Substitutions in a nanobody designed against a cupin

The target is a cupin from Eubacteriales, or possibly one domain of it: MVLKKENMSTVVRSRLKGGRGDISFLNFADCTGFRNCRLLSEMTLPVGASIGEHTHENESEYYIISEGTGLAVDNGVERIVEKGDLVVTNHGESHKLVNTGDVPLKAIAIIVTYQQ

The starting nanobody, numbered sequentially along its chain: QVQLVESGGGLVQAGDSLRLSCAASGRLTSNANIAWFRQAPGKEREFVAAILWSGDSRYYADSVRGRFTISKDNAKNTVNLRMNSLKSEDTAIYYCAADQKGNPYDYDNEDVYDYWGQGTQVTVSS

Predicted structure:
Amino acid sequence: MVLKKENMSTVVRSRLKGGRGDISFLNFADCTGFRNCRLLSEMTLPVGASIGEHTHENESEYYIISEGTGLAVDNGVERIVEKGDLVVTNHGESHKLVNTGDVPLKAIAIIVTYQQ
Amino acid sequence: QVQLVESGGGLVQAGDSLRLSCAASGRLTSNANIAWFRQAPGKEREFVAAILWSGDSRYYADSVRGRFTISKDNAKNTVNLRMNSLKSEDTAIYYCAADQKGNPYDYDNEDVYDYWGQGTQVTVSS
């Protein structure tokens, strides 16, 4: 199956998880029919924008940094992230992402749900 | 078409526990988020907790994390909220809501929820 770019949707979320600014999500798929995948999107954080700290329960979220530079808060520990880096947040863990750079920060976000 | 009916509200004392139930009649989609919202007198309605209908993903407002537990029973078509260590600030009307699309980031945004119950009152006295 090939999903064409022109059929993908975009959603803008303001102050996501208590963060700053407007974050756009290019949804590669609505994930209907995907096993254990709830989110598959590219996020774009404008300069100074952020996703506020939030916790995942019975799921994992992955951020693959595709452009720009930022600060990830990984269970309260601040880490600089840049293109090519991966942020992994598993069950019971929290994370936050901030665009601290001078260009848009882009990340591919994937949520994998746990099913027994 | 789904209808939601909350039950289990009441008057309790601070420190007590209470269990709310939301019974759905009709079909919930597998991607659905089922959520609890609450509205205290004179305040805007706020998110409490949400659960994914066909998985184990759970989401909590920071004000209730560690005290409240959302759960479901797919066979009974119900979603429950176990509320422990209740505080006077938890006094509110609690609403059950369903988002059949299952927004993975907007689970705390009341505007994406298409189906709402009539609410059940929880009153926590000191």
């Amino acid at each position: 199956m090939v999903l064409k770019k022109e059929n993908m949707s975009t959603v803008v979320r303001s102050r996501l998880k208590g963060g700053r600014g407007d974050i756009s999500f290019l949804n590669f798929a609505d994930c209907t029919g995907f096993r254990n995948c709830r989110l598959l999107s590219e996020m774009t954080l404008p300069v100074g924008a952020s996703i506020g700290e939030h916790t995942h329960e019975n799921e994992s979220e992955y951020y693959i940094i595709s452009e720009g530079t930022g600060l990830a808060v990984d269970n309260g520990v601040e880490r600089i992230v840049e293109k090519g880096d991966l942020v992994v947040t598993n069950h019971g863990e929290s994370h936050k992402l901030v665009n601290t750079g001078d260009v848009p920060l882009k990340a591919i976000a994937i949520i994998v749900t746990y099913q027994q | 078409q789904v209808q939601l009916v909350e039950s289990g509200g009441g008057l309790v004392q601070a420190g007590d526990s209470l269990r709310l139930s939301c019974a759905a009649s009709g079909r919930l989609t597998s991607n659905a988020n089922i959520a609890w919202f609450r509205q205290a007198p004179g305040k805007e309605r706020e998110f409490v907790a949400a659960i994914l209908w066909s998985g184990d993903s759970r989401y909590y407002a920071d004000s209730v994390r560690g005290r409240f537990t959302i759960s479901k029973d797919n066979a009974k078509n119900t979603v429950n909220l176990r509320m422990n260590s209740l505080k006077s600030e938890d006094t509110a009307i609690y609403y059950c809501a369903a988002d059949q699309k299952g927004n993975p980031y907007d689970y705390d945004n009341e505007d994406v929820y298409d189906y709402w119950g009539q609410g059940t009152q929880v009153t926590v006295s000191s």

All structures here are computed, and each substitution's effect on binding is predicted rather than measured.

Trial 1. The first substitution is S to Y at position 57, in the binder's CDR2, where serine hydrogen-bonds to target E59. Predicted binding is greatly reduced, and the starting design remains the template. The variant cannot be placed reliably on the target. Tyrosine keeps a hydroxyl but carries it much farther out, on a ring that may not fit here.

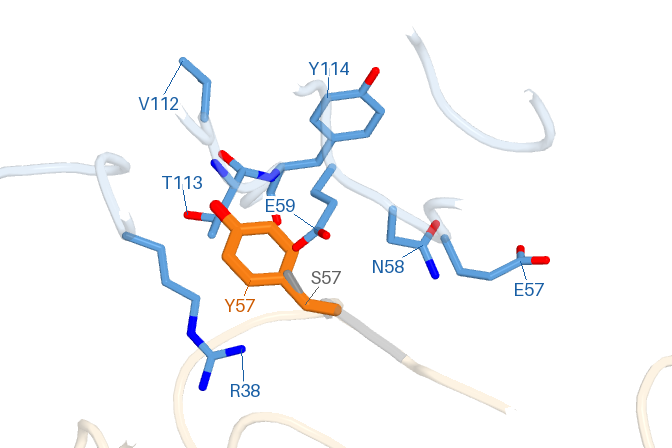
S to Y at position 57, overlaid on the template's pose near target R38, E57, N58 and E59, with the old side chain gray, the new one orange and target residues blue. Throughout, dashed lines are the polar contacts of just the one model drawn; some don't hold up in repeat predictions, and the text doesn't count them.

Trial 2. Three substitutions come together: N to Y at position 33 in CDR1, L to Q at 52 in CDR2, and G to F at 102 in CDR3. All sit by target R38, which N33 hydrogen-bonds to, L52 rests against and G102 grazes. The set is predicted to be harmful and is dropped. No dependable binding mode emerges. The added rings may crowd the arginine, but no single substitution can be blamed.

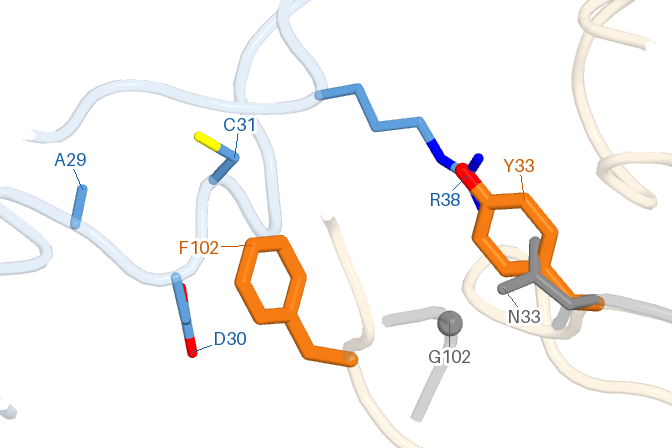
G to F at position 102 and N to Y at 33, overlaid on the template's pose near target D30, C31 and R38.

Trial 3. Y becomes S at position 105 in CDR3. The tyrosine lies against target R13, L16, F25 and L39 and hydrogen-bonds to E61, while its backbone bonds to K17. The modelled interaction gets much weaker, so the tyrosine stays. The variant's position is uncertain. Serine is probably too small either to fill this largely hydrophobic site or to reach E61.

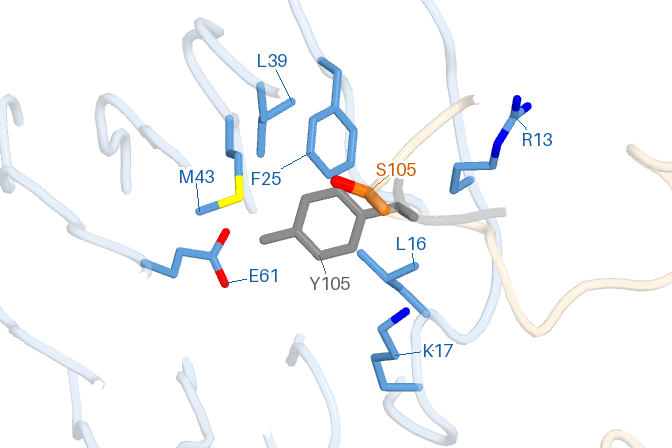
Y to S at position 105, with target R13, L16, K17, F25, L39 and E61.

Trial 4. This trial combines N to D at position 33, P to L at 104 and Y to S at 107. N33 hydrogen-bonds to target R38, P104 sits against R38 and L39, and Y107 both lies along K17 and hydrogen-bonds to it. Predicted affinity falls, and none is kept. The model finds no convincing arrangement. Losing the rigid proline or the aromatic ring could outweigh any attraction between aspartate and R38, though the effects cannot be separated.

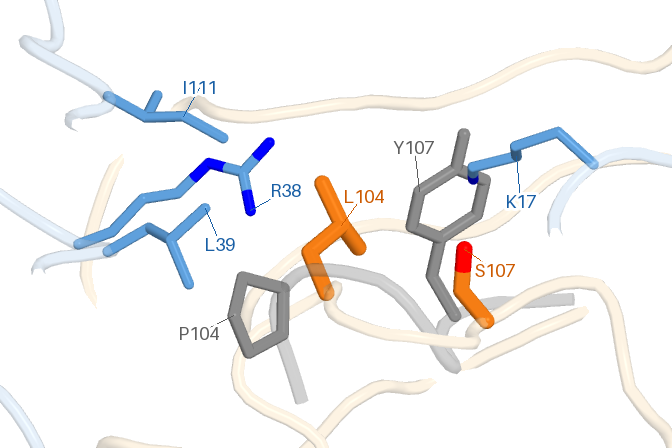
P to L at position 104 and Y to S at 107, with target K17, R38 and L39.

Trial 5. The substitution is L to Y at position 52, where leucine leans on target R38. This is expected to help, and the variant becomes the template. Tyrosine keeps the R38 contact, extends to target T113 and Q116, and hydrogen-bonds to Q116. A flat ring suits the side of an arginine, and its wider reach is the likely advantage.

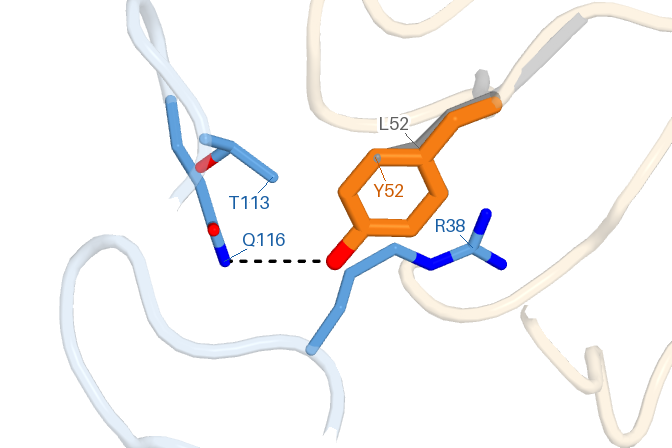
L to Y at position 52, with target R38, T113 and Q116.

Trial 6. S changes to G at position 57, the binder's hydrogen-bonding partner for target E59. Predicted binding drops sharply, and serine is retained. Glycine only brushes target E57, N58 and E59; it has no hydroxyl and may also loosen the loop. Taken with the tyrosine result, this suggests that the site needs a small side chain able to donate a hydrogen bond.

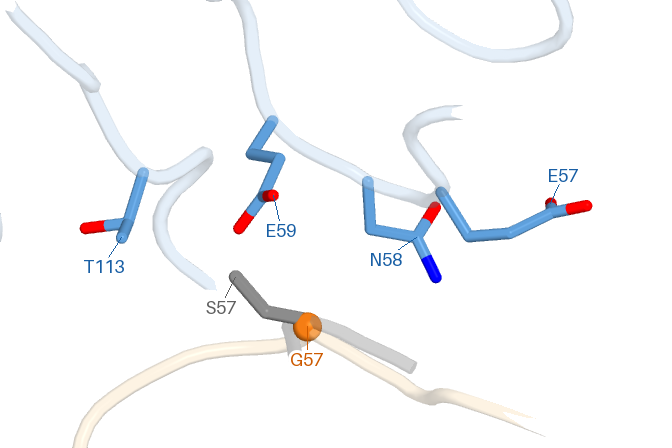
S to G at position 57, with target E57, N58 and E59.

Trial 7. The substitutions are Y to F at position 52, S to Y at 54 and N to D at 103. Y52 touches target R38 and T113 and hydrogen-bonds to Q116, S54 in CDR2 just reaches Q115 and Q116, and N103 in CDR3 hydrogen-bonds to R13. Predicted binding is improved, and all three enter the template. F52 stays on R38 and T113, Y54 takes over the contact with Q116, and D103 forms a salt bridge with R13. Elsewhere, binder S57 settles against E59, Y105 loses a hydrogen bond to target Y63, and D106 stops packing against R13. The new ring or the new charge pair could explain the gain.

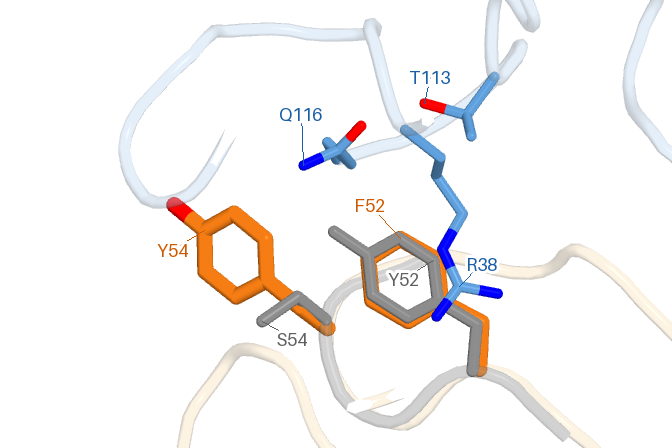
Y to F at position 52 and S to Y at 54, with target R38, T113 and Q116.

Trial 8. Y is replaced by R at position 59 in CDR2. The tyrosine hydrogen-bonds to target R38 and E59 and rests on the latter. The change is predicted to be very harmful and is discarded. Arginine forms a salt bridge with E59 and contacts target E57, but it also brings positive charge close to R38. Binder P104 gains contacts, while N33 loses its bond to R38, F52 leaves T113 and D56 loses its backbone bond to target N58. Repulsion probably disturbs a site where neutral tyrosine can serve both charges.

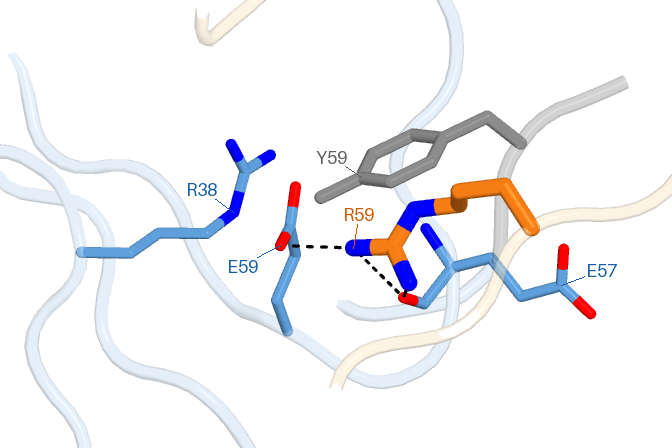
Y to R at position 59, with target R38, E57 and E59.

Trial 9. The substitution is D to G at position 56 in CDR2, where aspartate hydrogen-bonds to target N58 through both backbone and side chain. Predicted binding is essentially unchanged, and the template keeps D56. Glycine preserves the backbone bond. Binder G55 gains a backbone bond with target Q115 and N31 bonds to target T32, although G102 loses its backbone bond to R38. These gains may offset the losses.

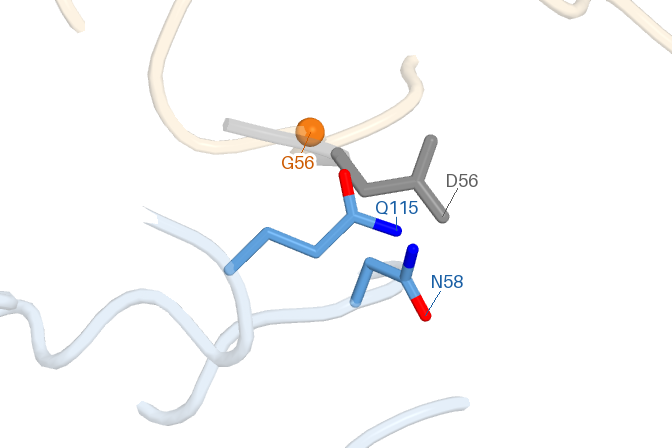
D to G at position 56, with target N58 and Q115.

Trial 10. F to Y at position 52 is joined by G to R at 102 and D to E at 106. F52 lies on target R38 and T113, the G102 backbone hydrogen-bonds to R38, and D106 in CDR3 forms a salt bridge with R13. The modelled interaction becomes far weaker, and the template stands. The complex is too uncertain to show new contacts. Since an earlier template accommodated Y52, suspicion falls on the other two, particularly a bulky positive residue beside R38, but neither is tested alone.

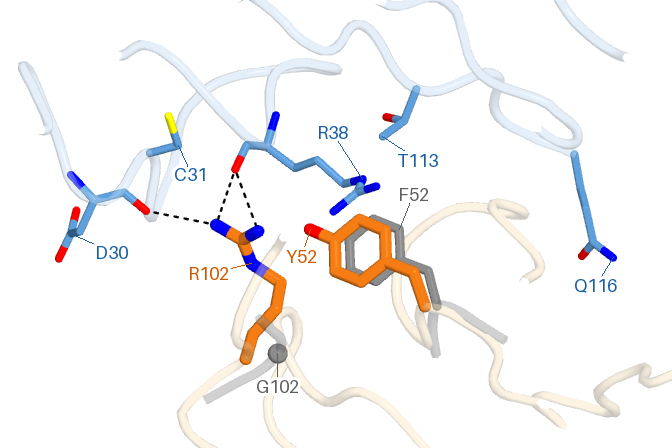
F to Y at position 52 and G to R at 102, with target D30, R38, T113 and Q116.

Trial 11. D becomes V at position 108, a CDR3 residue that forms a salt bridge with target K17. This is expected to hurt and is not carried forward. Valine makes no lasting contact, and the bridge from binder D106 to R13 also disappears. New contacts from N31 to T32 and from Y105 to K17 apparently do not compensate. This positively charged patch seems to favor acidic partners.

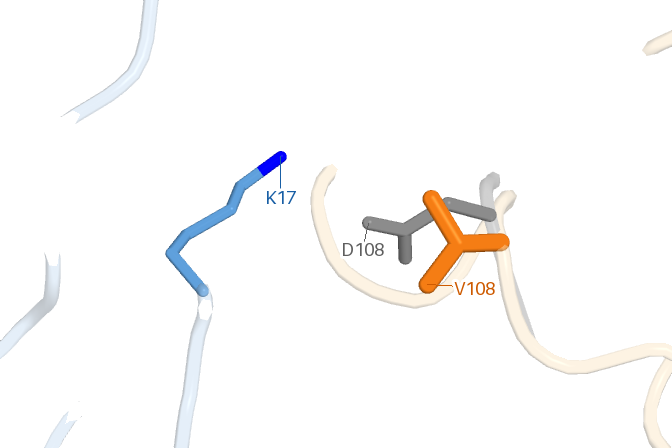
D to V at position 108, with target K17.

Trial 12. The substitution is P to M at position 104, where proline nestles against target R38 and L39. Predicted affinity falls steeply, so proline remains. No trustworthy complex is obtained. Methionine is also nonpolar, but it is longer and does not restrain the backbone. Proline may supply both a compact fit and the loop's shape, which would also agree with the leucine-containing variant in trial 4.

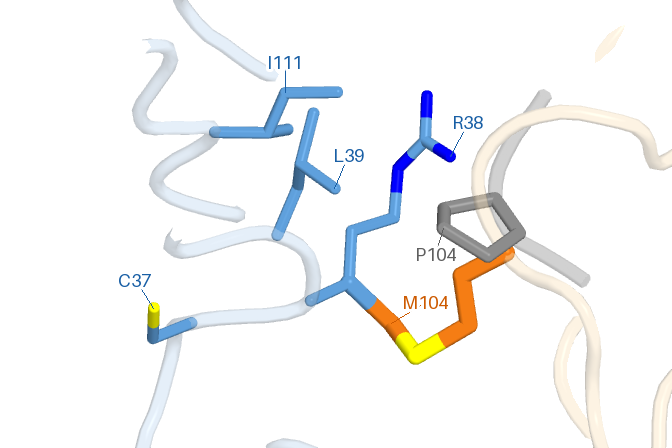
P to M at position 104, with target R38, L39 and I111.

Trial 13. D changes to F at position 103, where aspartate forms a salt bridge with target R13. Predicted affinity rises, and this variant is the new template. Phenylalanine gives up the bridge and lies on target V11, F25 and L39. Binder Y105 shifts its packing away from R13 and onto K17 and H54, and N31 bonds to T32. Covering hydrophobic strand residues is probably worth more than the charge pair, especially as D106 still pairs with R13.

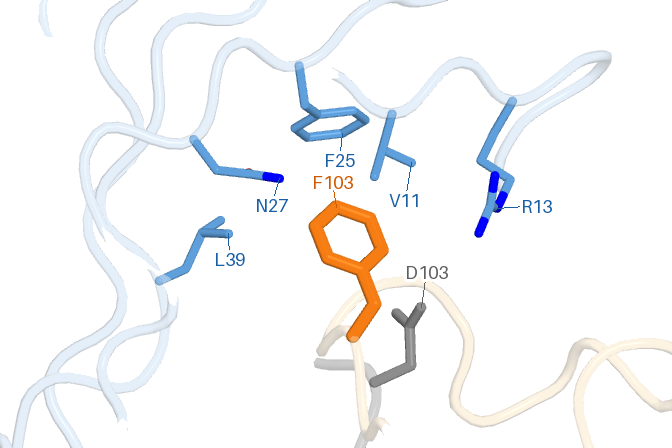
D to F at position 103, with target V11, R13, F25 and L39.

Trial 14. D to G at position 56 is tried on the current template, where aspartate rests against target Q115 as well as bonding to N58. Predicted binding is strongly reduced, and D56 stays. Glycine keeps only the backbone bond to N58, while binder D106 gains packing on R13. Unlike in trial 9, a Q115 contact is lost and no G55 bond appears. That may contribute, though the contacts do not fully explain so large a difference. A substitution predicted to be harmless in one template need not be so in another.

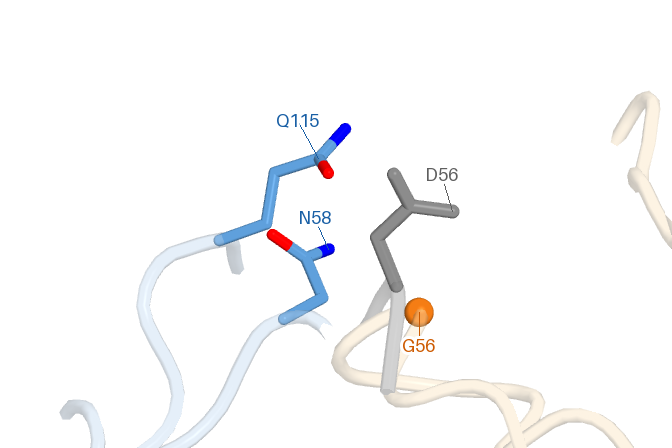
D to G at position 56, with target N58 and Q115.

Trial 15. CDR2 receives F to I at position 52, D to N at 56 and R to K at 58. F52 touches target R38 and T113, D56 engages N58 and Q115, and binder R58 pairs backbone to backbone with target E57. The combination is expected to hurt badly and is set aside. K58 preserves the backbone pairing, but I52 does not reach T113, and N56 loses the side-chain bond to N58 and touches Q116 instead of Q115. Binder G102 also loses its bond to R38, and F103 leaves L39. Several small losses may add up, with none singled out.

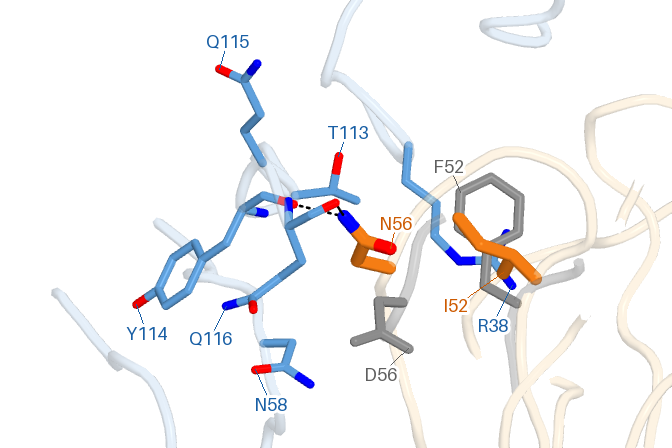
D to N at position 56 and F to I at 52, with target R38, N58, T113, Q115 and Q116.

Trial 16. The substitution is V to R at position 112 in the binder's CDR3, where valine makes only glancing contact with target R13. It is predicted to be harmless but brings no clear gain, so valine stays. Arginine lies against R13, placing like charges close together. Added contact and repulsion may roughly cancel.

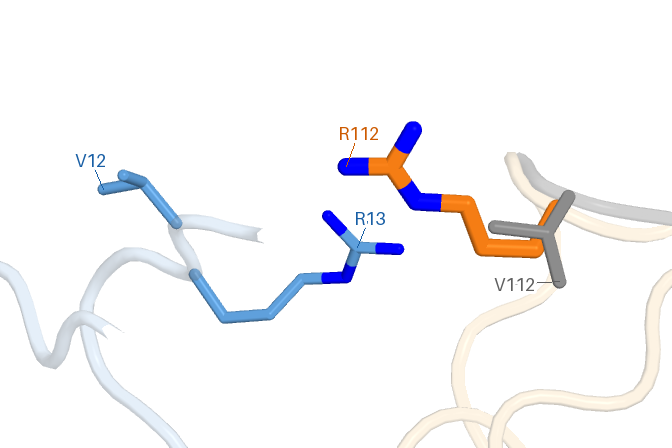
V to R at position 112, with target V12 and R13.

Trial 17. V becomes G at position 112, again at the fringe of target R13. The modelled interaction gets weaker, and the template is kept. Glycine has no persistent target contact, while binder F52 gains one with Q116. The faint contact lost hardly explains the result. Since arginine is tolerated, a side chain here may help to steady CDR3.

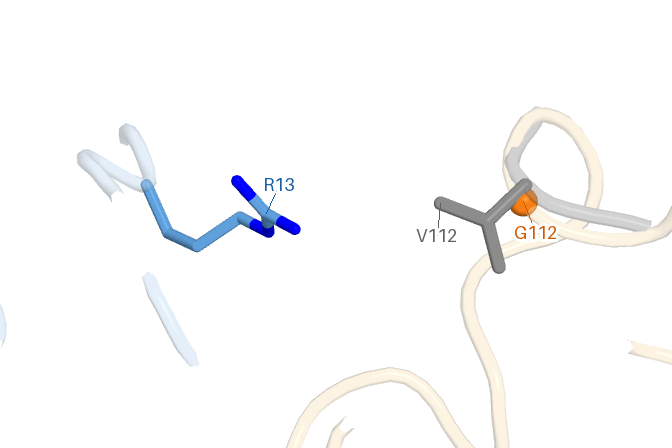
V to G at position 112, with target R13.

The best design overall is the template from trial 13, which carries L to F at position 52, S to Y at 54 and N to F at 103. Its predicted binding is far better than that of the starting design, and its interface is modelled with confidence.

Its sequence is: QVQLVESGGGLVQAGDSLRLSCAASGRLTSNANIAWFRQAPGKEREFVAAIFWYGDSRYYADSVRGRFTISKDNAKNTVNLRMNSLKSEDTAIYYCAADQKGFPYDYDNEDVYDYWGQGTQVTVSS

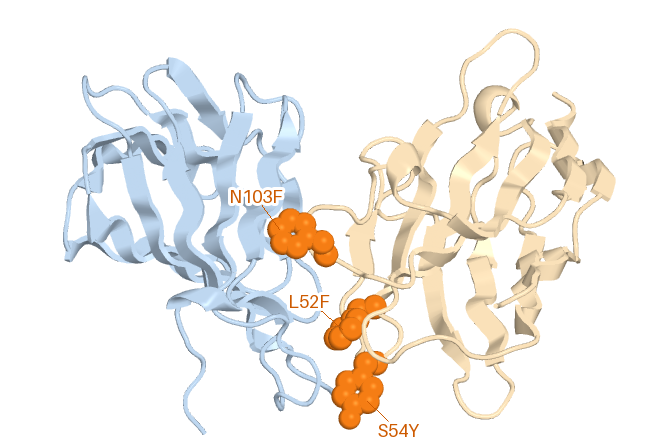
The final complex, with the target pale blue, the binder pale orange and the side chains that differ from the start shown as orange spheres.

For this target, the predictions favor a CDR3 that covers the hydrophobic surface formed by target V11, L16, F25 and L39. That means phenylalanine at binder position 103, compact proline at 104, and tyrosine at 105, whose hydroxyl can reach target E61 and Y63. Alongside, aspartates at 106 and 108 match target R13 and K17, although position 103 is predicted to gain more from a ring than from a further salt bridge.

Around target R38, the predictions favor neutral partners: an aromatic ring at binder position 52 that also reaches T113, hydrogen bonds from N33 and the G102 backbone, and Y59 linking R38 with E59. The target's E57 to E59 stretch is best met by binder D56, a small hydroxyl side chain at 57, and backbone pairing at 58. Y54 belongs to the best design, but its own contribution is not established.

The predictions argue against positive charge beside target R38, a bulky ring at binder position 57, replacing P104, shrinking Y105, and removing the charge at 108. They also disfavor glycine at 57 and 112 and, in the best design, at 56.